# Shaping a minibinder to an arginine repressor

Let's begin with the surface our binder covers: a patch of helices, strands and loops on the arginine repressor from Pseudonocardiaceae, where hydrophobic side chains lie among charged groups and exposed backbone.

Here is the target: MESRMDQRERTEILEAAGFTVLGEAADVHGTTPEAATRSVANLAVRPQIRVDAEADDSVGRTEQAWRDNAEAVGLLAEDGSCYVCITGPGAFELPWALVRPPSRPGFLSGLLERAGSIDVVSIAASGSPVVGLFEEEDENWIINVELPR

And here is the starting binder: MKWKSNRELNKELQEKGKDVYAFTPKRKVIDEKGDVYLKKTQYVYDFDTKEYEIIFEELKLLKKKDQ

Folding the sequences together gives this model.
Amino acid sequence: MESRMDQRERTEILEAAGFTVLGEAADVHGTTPEAATRSVANLAVRPQIRVDAEADDSVGRTEQAWRDNAEAVGLLAEDGSCYVCITGPGAFELPWALVRPPSRPGFLSGLLERAGSIDVVSIAASGSPVVGLFEEEDENWIINVELPR
Amino acid sequence: MKWKSNRELNKELQEKGKDVYAFTPKRKVIDEKGDVYLKKTQYVYDFDTKEYEIIFEELKLLKKKDQ
């Protein structure tokens, strides 16, 4: 198998993209990064938000859509934090990263540059919702999944 | 194997009963000569086996060192 991402590398990627890394958790209310990814990667789940991925400003528009959606669905805690998993070989074997997204724009382009993908799965500290952000063919998709309590 | 989008590959494999997630990071890499390439690697992760498989890989020259 190819080189696998470890927690040090992930922290470096997240911090370089502008996130504040606050900690980690093996699961959030019993939901692991793998289980959350499984819930939003299912073909039966449809995106609530689709962003045109071919425009020159598509990454910036996608980031703004993610921020607006995060506020609307209650992804972020009072202190602005949430749990994230970024993609890569080995990534689903790492615990959740507890992060605070930067207030200034640019974190999604930073992830694209450093991880090679905008794909990120997030979960609210309360355990729901799970928010998936995925690069698709001509679109970027934002998918919200509510998990049972 | 020819390129298929992550969604098309997910659909094909999931219709065969596999529980999978396809993703394709794209990274710049520099070879021994200093030439810069874009490396596009498509992975499939299997939720049952916990294994990654590389399905497609491509290197595209972006810049020769002496340009």
């Amino acid at each position: 198998m190819e080189s696998r991402m470890d927690q040090r590398e992930r922290t470096e990627i997240l911090e370089a993209a502008g996130f504040t890394v606050l900690g980690e958790a093996a699961d959030v209310h019993g939901t692991t990064p793998e289980a959350a990814t499984r819930s939003v990667a299912n073909l039966a789940v449809r995106p609530q938000i689709r962003v045109d991925a071919e425009a020159d400003d598509s990454v910036g528009r996608t980031e703004q859509a993610w921020r607006d959606n995060a506020e609307a669905v209650g992804l972020l805690a009072e202190d602005g934090s949430c749990y994230v998993c970024i993609t890569g070989p080995g990534a689903f074997e790492l615990p959740w990263a507890l992060v605070r997204p930067p207030s200034r724009p640019g974190f999604l382009s930073g992830l694209l540059e450093r991880a090679g993908s905008i794909d990120v799965v997030s979960i609210a500290a309360s355990g729901s919702p799970v928010v998936g952000l995925f690069e698709e063919e001509d679109e970027n998709w934002i998918i919200n999944v509510e998990l049972p309590r | 194997m020819k390129w298929k989008s992550n969604r098309e590959l997910n659909k094909e494999l999931q219709e065969k009963g596999k529980d999978v997630y396809a993703f394709t990071p794209k990274r710049k890499v520099i070879d021994e000569k200093g030439d810069v390439y874009l490396k596009k690697t498509q992975y499939v992760y299997d939720f049952d086996t916990k294994e990654y498989e590389i399905i497609f890989e491509e290197l595209k020259l972006l810049k020769k060192k002496d340009q």

Every structure and binding effect I describe is computed, not measured.

The 67-residue binder presents a helix and three strands. Its Y21 rests against target T37, A41, F92 and F134, while its D19 and D48 pair with target R38. Each variant is built on the best design so far, which I call the baseline.

## 1. N10Q/Y52E

Introducing N10Q/Y52E increases the binder's predicted affinity. On the helix, the longer glutamine reaches the backbone of target A41 and makes a hydrogen bond. On the third strand, glutamate turns tyrosine's packing against target R4 into a salt bridge. Either could help, and both enter the baseline.

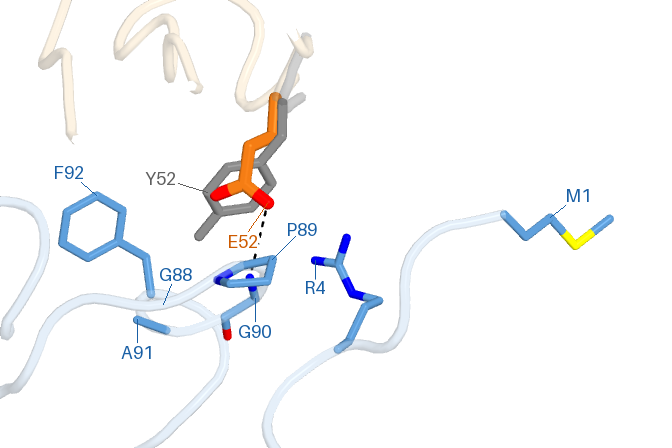
Y52E beside target R4, P89 and G90, with the old side chain gray, the new one orange and target residues blue. In every panel, a dashed line is a polar contact in that particular model; some don't hold up in repeat predictions, and the text doesn't count them.

## 2. S5L/Q10L/E52Y

The modelled interaction of S5L/Q10L/E52Y loses a great deal of strength against the baseline. Binder loop position 5 still touches target E137. However, leucine at 10 cannot hydrogen-bond to target A41, and tyrosine gives up the salt bridge to target R4. Those polar losses plausibly explain the drop, and the baseline stays.

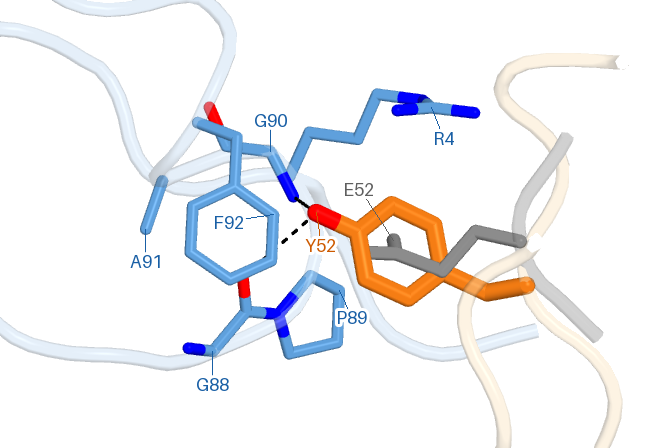
E52Y beside target R4, G88, P89 and G90.

## 3. R7K/I54V

The predicted effect of R7K/I54V, judged against the baseline, is neutral. Lysine on the helix keeps arginine's contacts and adds a salt bridge to target E136, while valine on the third strand loses a marginal contact with target E2. An extra charge pair evidently guarantees nothing, and neither substitution is kept.

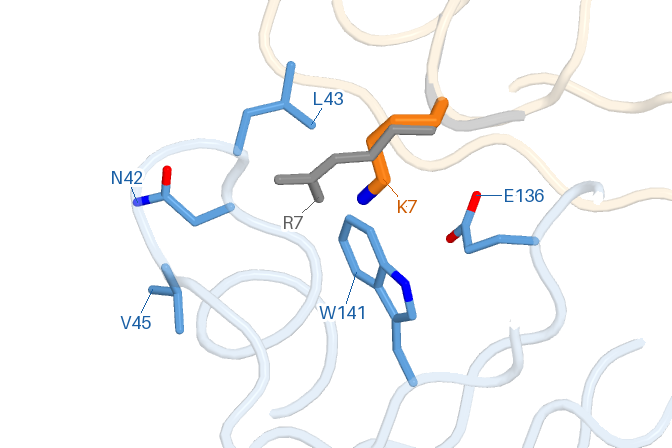
R7K near target L43, E136 and W141.

## 4. Q10K/K11E/P25L

If Q10K/K11E/P25L is engineered into this binder, the target is expected to find it a tighter partner. Both helix positions keep their contacts, including the bond to target A41. Leucine on the first strand brushes more surface than proline, reaching target T87 through P89, and binder R27 gains a hydrogen bond to the backbone of target A115. Removing proline may let the strand settle, but all three substitutions arrive together, and all carry forward.

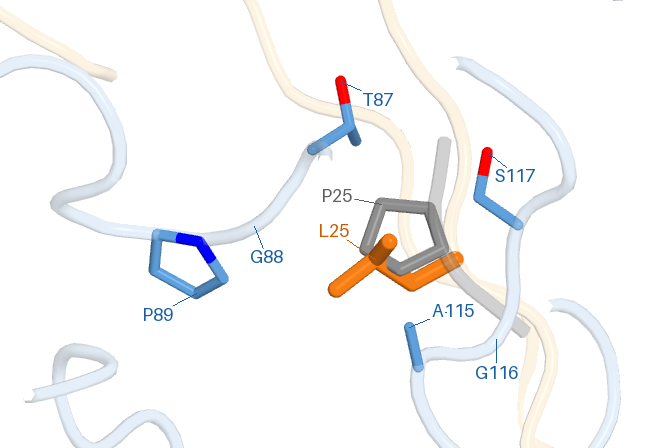
P25L beside target T87 through P89 and A115 through S117.

## 5. R7F/Y45H/E52H

Here's my read on R7F/Y45H/E52H: probably a large loss in affinity, going by the prediction. Phenylalanine adds contact with target L43, but histidine at 45, on the second strand, loses both packing and hydrogen bonding with target E34. Histidine at 52 offers target R4 a hydrogen bond in place of a salt bridge. The strand losses may dominate, and we keep the baseline.

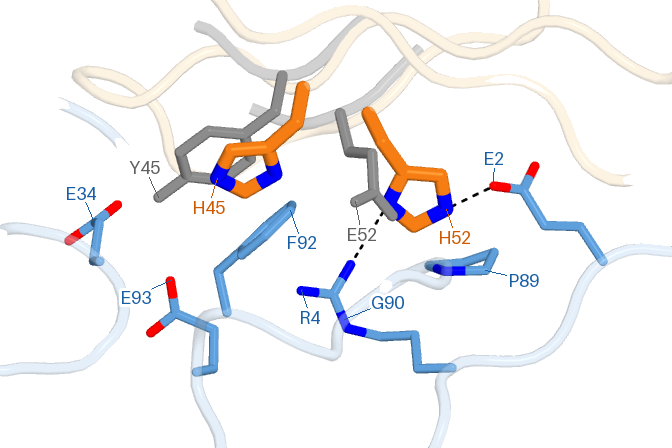
E52H and Y45H with target R4, E34, P89 and F92.

## 6. K10R/Y45F/E52A

Introducing K10R/Y45F/E52A decreases computed affinity. Arginine leaves target A41 and L43 to pair with target E136. Phenylalanine still meets target F92 but lacks the hydroxyl that bonds to target E34, and alanine loses hold of target R4. Any of these could contribute, and none is retained.

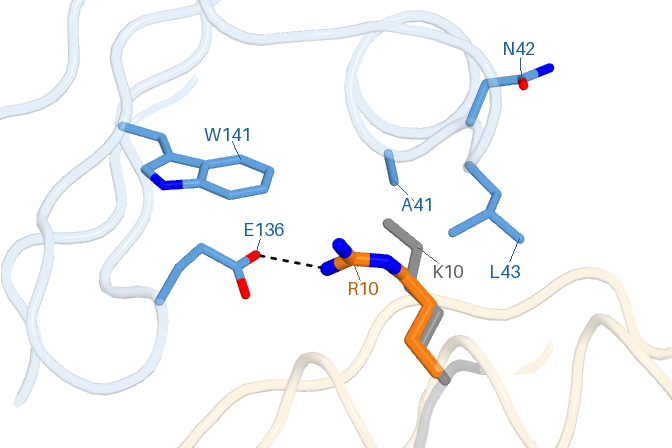
K10R near target A41, L43 and E136.

## 7. Q14F/T41R

The Q14F/T41R variant keeps the baseline's predicted binding strength. Phenylalanine on the helix leans on target L43 as glutamine does, and arginine on the second strand finds no lasting partner. Notice that binder E52 loses its salt bridge without an evident net cost, so that pair may be dispensable. The baseline stands.

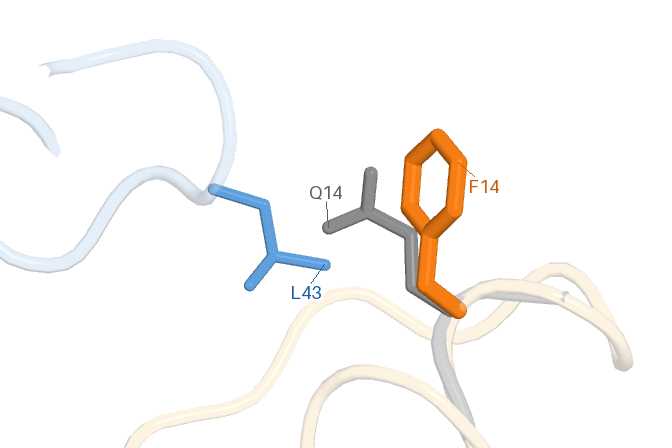
Q14F beside target L43.

## 8. K10N/E11K/L25P

The computed effect of K10N/E11K/L25P on binding is a reduction. All three positions return to their starting residues. The short asparagine loses target A41 and L43, proline skims less surface, and binder R27 loses its bond to target A115. New contacts elsewhere apparently cannot compensate, so the reversions are dropped.

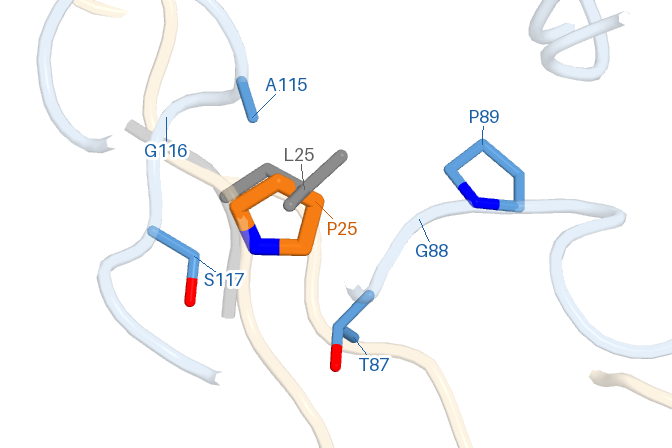
L25P beside target T87 through P89 and A115 through S117.

## 9. Q14A/F23Y/T24V

With Q14A/F23Y/T24V built in, the binder is predicted to be a tighter partner. Alanine largely withdraws from target L43, whose backbone gains a hydrogen bond from binder R7. On the first strand, tyrosine covers target T87 and G88 as phenylalanine does, and valine, like threonine, only grazes target G116 and S117. The contacts don't clearly explain the gain, but all three substitutions join the baseline.

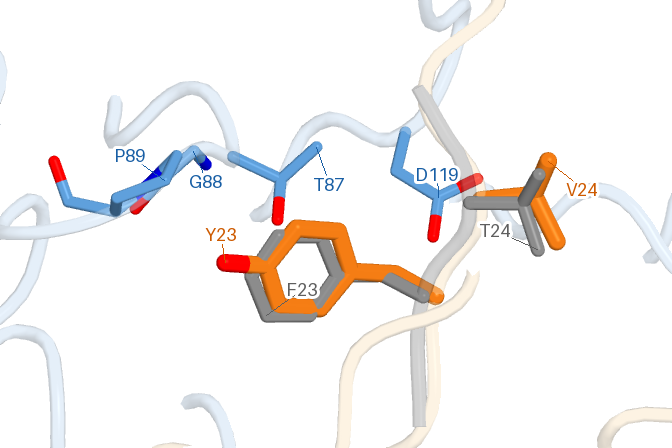
F23Y and T24V with target T87, G88, P89 and D119.

## 10. K10Q/R27F

My read on K10Q/R27F is probably no real difference in predicted affinity. Glutamine preserves the bond to target A41. On the first strand, arginine's salt bridge to target E2 and backbone bonds to target R114 and A115 give way to a ring lying against target A115 and G116. Packing may offset the polar losses. The baseline is unchanged.

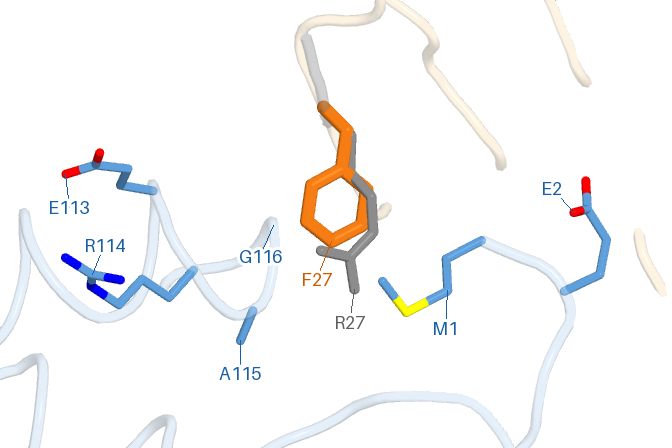
R27F near target E2, R114, A115 and G116.

## 11. K10Q/R27F/V36L

Introducing K10Q/R27F/V36L leaves modelled affinity about the same. Binder positions 10 and 27 behave as we just saw, and position 36, on the second strand, stays clear of the target as either valine or leucine. Nothing carries forward.

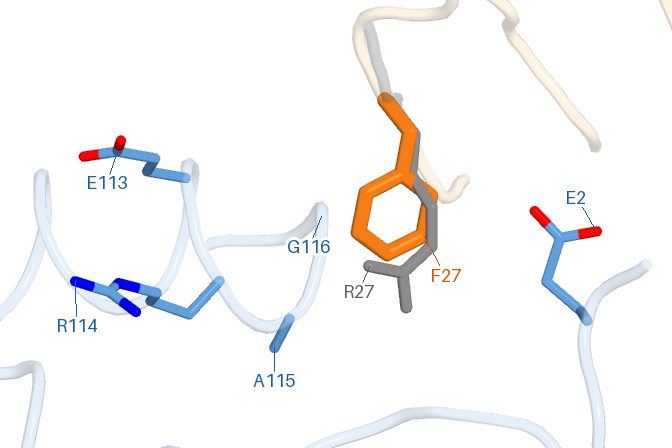
R27F with target E2 and E113 through G116.

## 12. K10Q/K16Q/R27F

The computed interaction of K10Q/K16Q/R27F matches the baseline in strength. The bond to target A41 again survives, and the ring again meets target A115 and G116. Neither lysine nor glutamine at helix position 16 engages the target. We stay with the baseline.

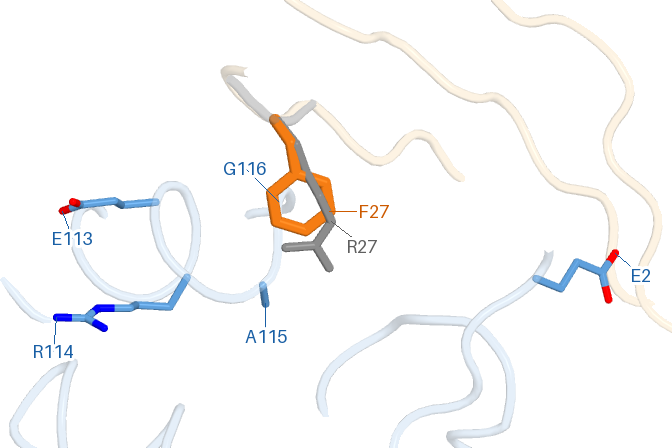
R27F beside target R114, A115 and G116.

## 13. Y45I/F47E

The predicted effect of Y45I/F47E is a reduction in binding. Isoleucine keeps target F92 but loses target E34. In the binder's adjoining loop, glutamate pairs with target R38, yet replaces aromatic packing against target E34 and T37 with a negative charge near that same E34. Binder K10 and Y21 also lose hydrogen bonds. Repulsion and lost contacts probably outweigh the new salt bridge, and the variant is set aside.

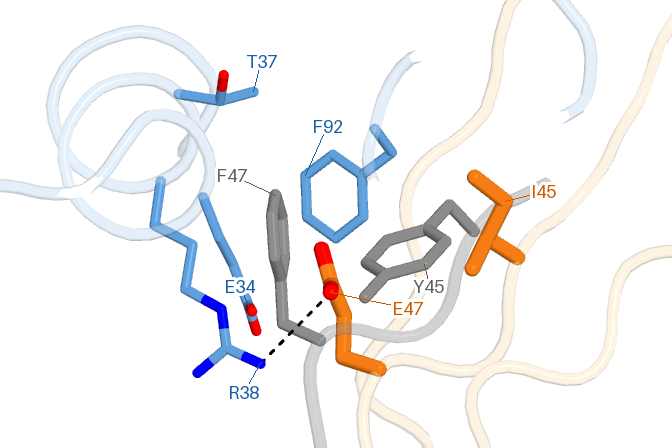
F47E and Y45I with target E34, T37, R38 and F92.

## 14. W3M/R27F

If W3M/R27F goes into the binder, the target is expected to hold it about as tightly. Methionine in the binder's opening loop loses tryptophan's hydrogen bond to target E137, and position 27 again trades polar contacts for packing. The tryptophan bond seems to matter little. The baseline remains.

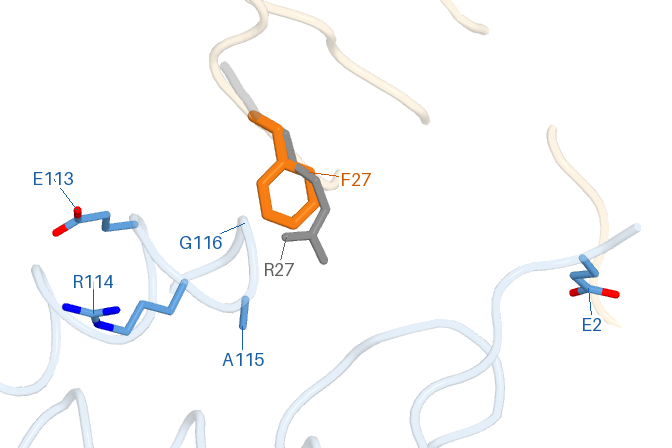
R27F alongside target E2, A115 and G116.

## 15. R27F/V36L/L59F

Here's my read on R27F/V36L/L59F: probably no real change in computed affinity. The ring at 27 takes its familiar place against target A115 and G116, while binder strand positions 36 and 59 have no stable target contact before or after. None is adopted.

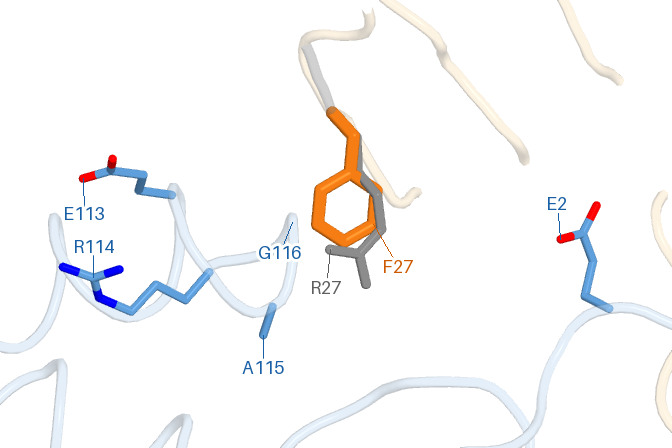
R27F near target E113 through G116.

## 16. K10L/Y23F/L25H

Introducing K10L/Y23F/L25H lowers predicted affinity. Leucine touches target L43 but forfeits the bond to target A41, while phenylalanine preserves tyrosine's packing. Histidine gains a bond to the backbone of target A115 just as binder R27 loses its own. Position 10 is a reasonable suspect, though it isn't isolated, and we keep the baseline.

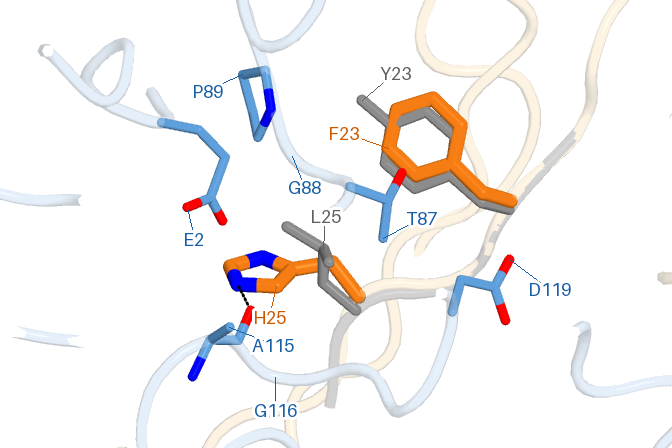
L25H and Y23F with target T87, G88, P89 and A115.

## 17. R27H/Y37W

The modelled interaction of R27H/Y37W keeps the baseline's strength. Histidine loses arginine's links to target E2 and R114, but rests against target A115 and bonds to its backbone, which may suffice. Position 37, on the binder's second strand, stays off the interface. Neither substitution is kept.

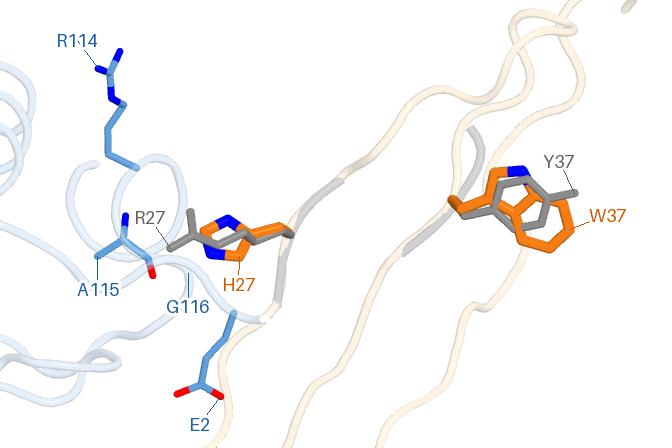
R27H and Y37W with target E2, R114, A115 and G116.

## What this target wants

The best design is variant 9, which differs from the start by N10K/K11E/Q14A/F23Y/T24V/P25L/Y52E. It is predicted to bind far better than the starting binder, with a confidently modelled interface.

Here is its sequence: MKWKSNRELKEELAEKGKDVYAYVLKRKVIDEKGDVYLKKTQYVYDFDTKEEEIIFEELKLLKKKDQ

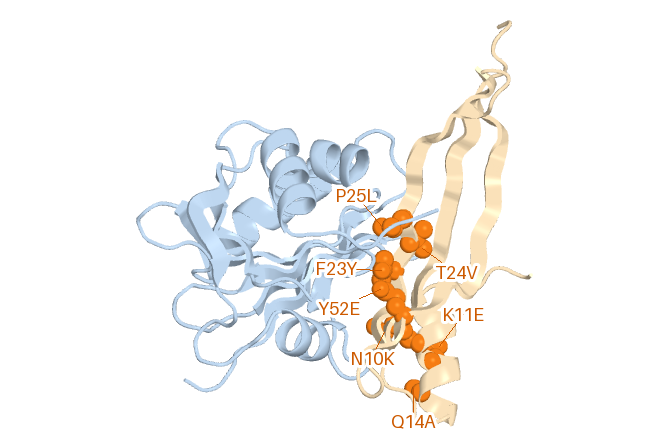
The final complex, with the target pale blue, the binder pale orange and side chains that differ from the start as orange spheres.

Because substitutions always come in groups here, lessons about single positions are inferences. The predictions favor an aromatic binder face: Y21 against target F92 and F134, a ring at 23 over target T87 and G88, Y43 on target P89, and Y45 and F47 against target E34. Every variant replacing Y45 loses its hydrogen bond and fares worse. Around this face, binder D19 and D48 pair with target R38, K50 with target E34, and K26 with target E135, although these four, like Y21 and Y43, are never varied.

At binder position 10, the predictions favor lysine or glutamine, which can bond to the backbone of target A41. They lean toward leucine at 25 together with glutamate at 11, and toward glutamate at 52, although its salt bridge is not a firm feature of the final interface. Position 27 accepts arginine, phenylalanine or histidine.

They argue against leucine, asparagine or arginine at 10, against removing the hydroxyl at 45, and against an acid at 47, where reaching target R38 also means sitting beside target E34.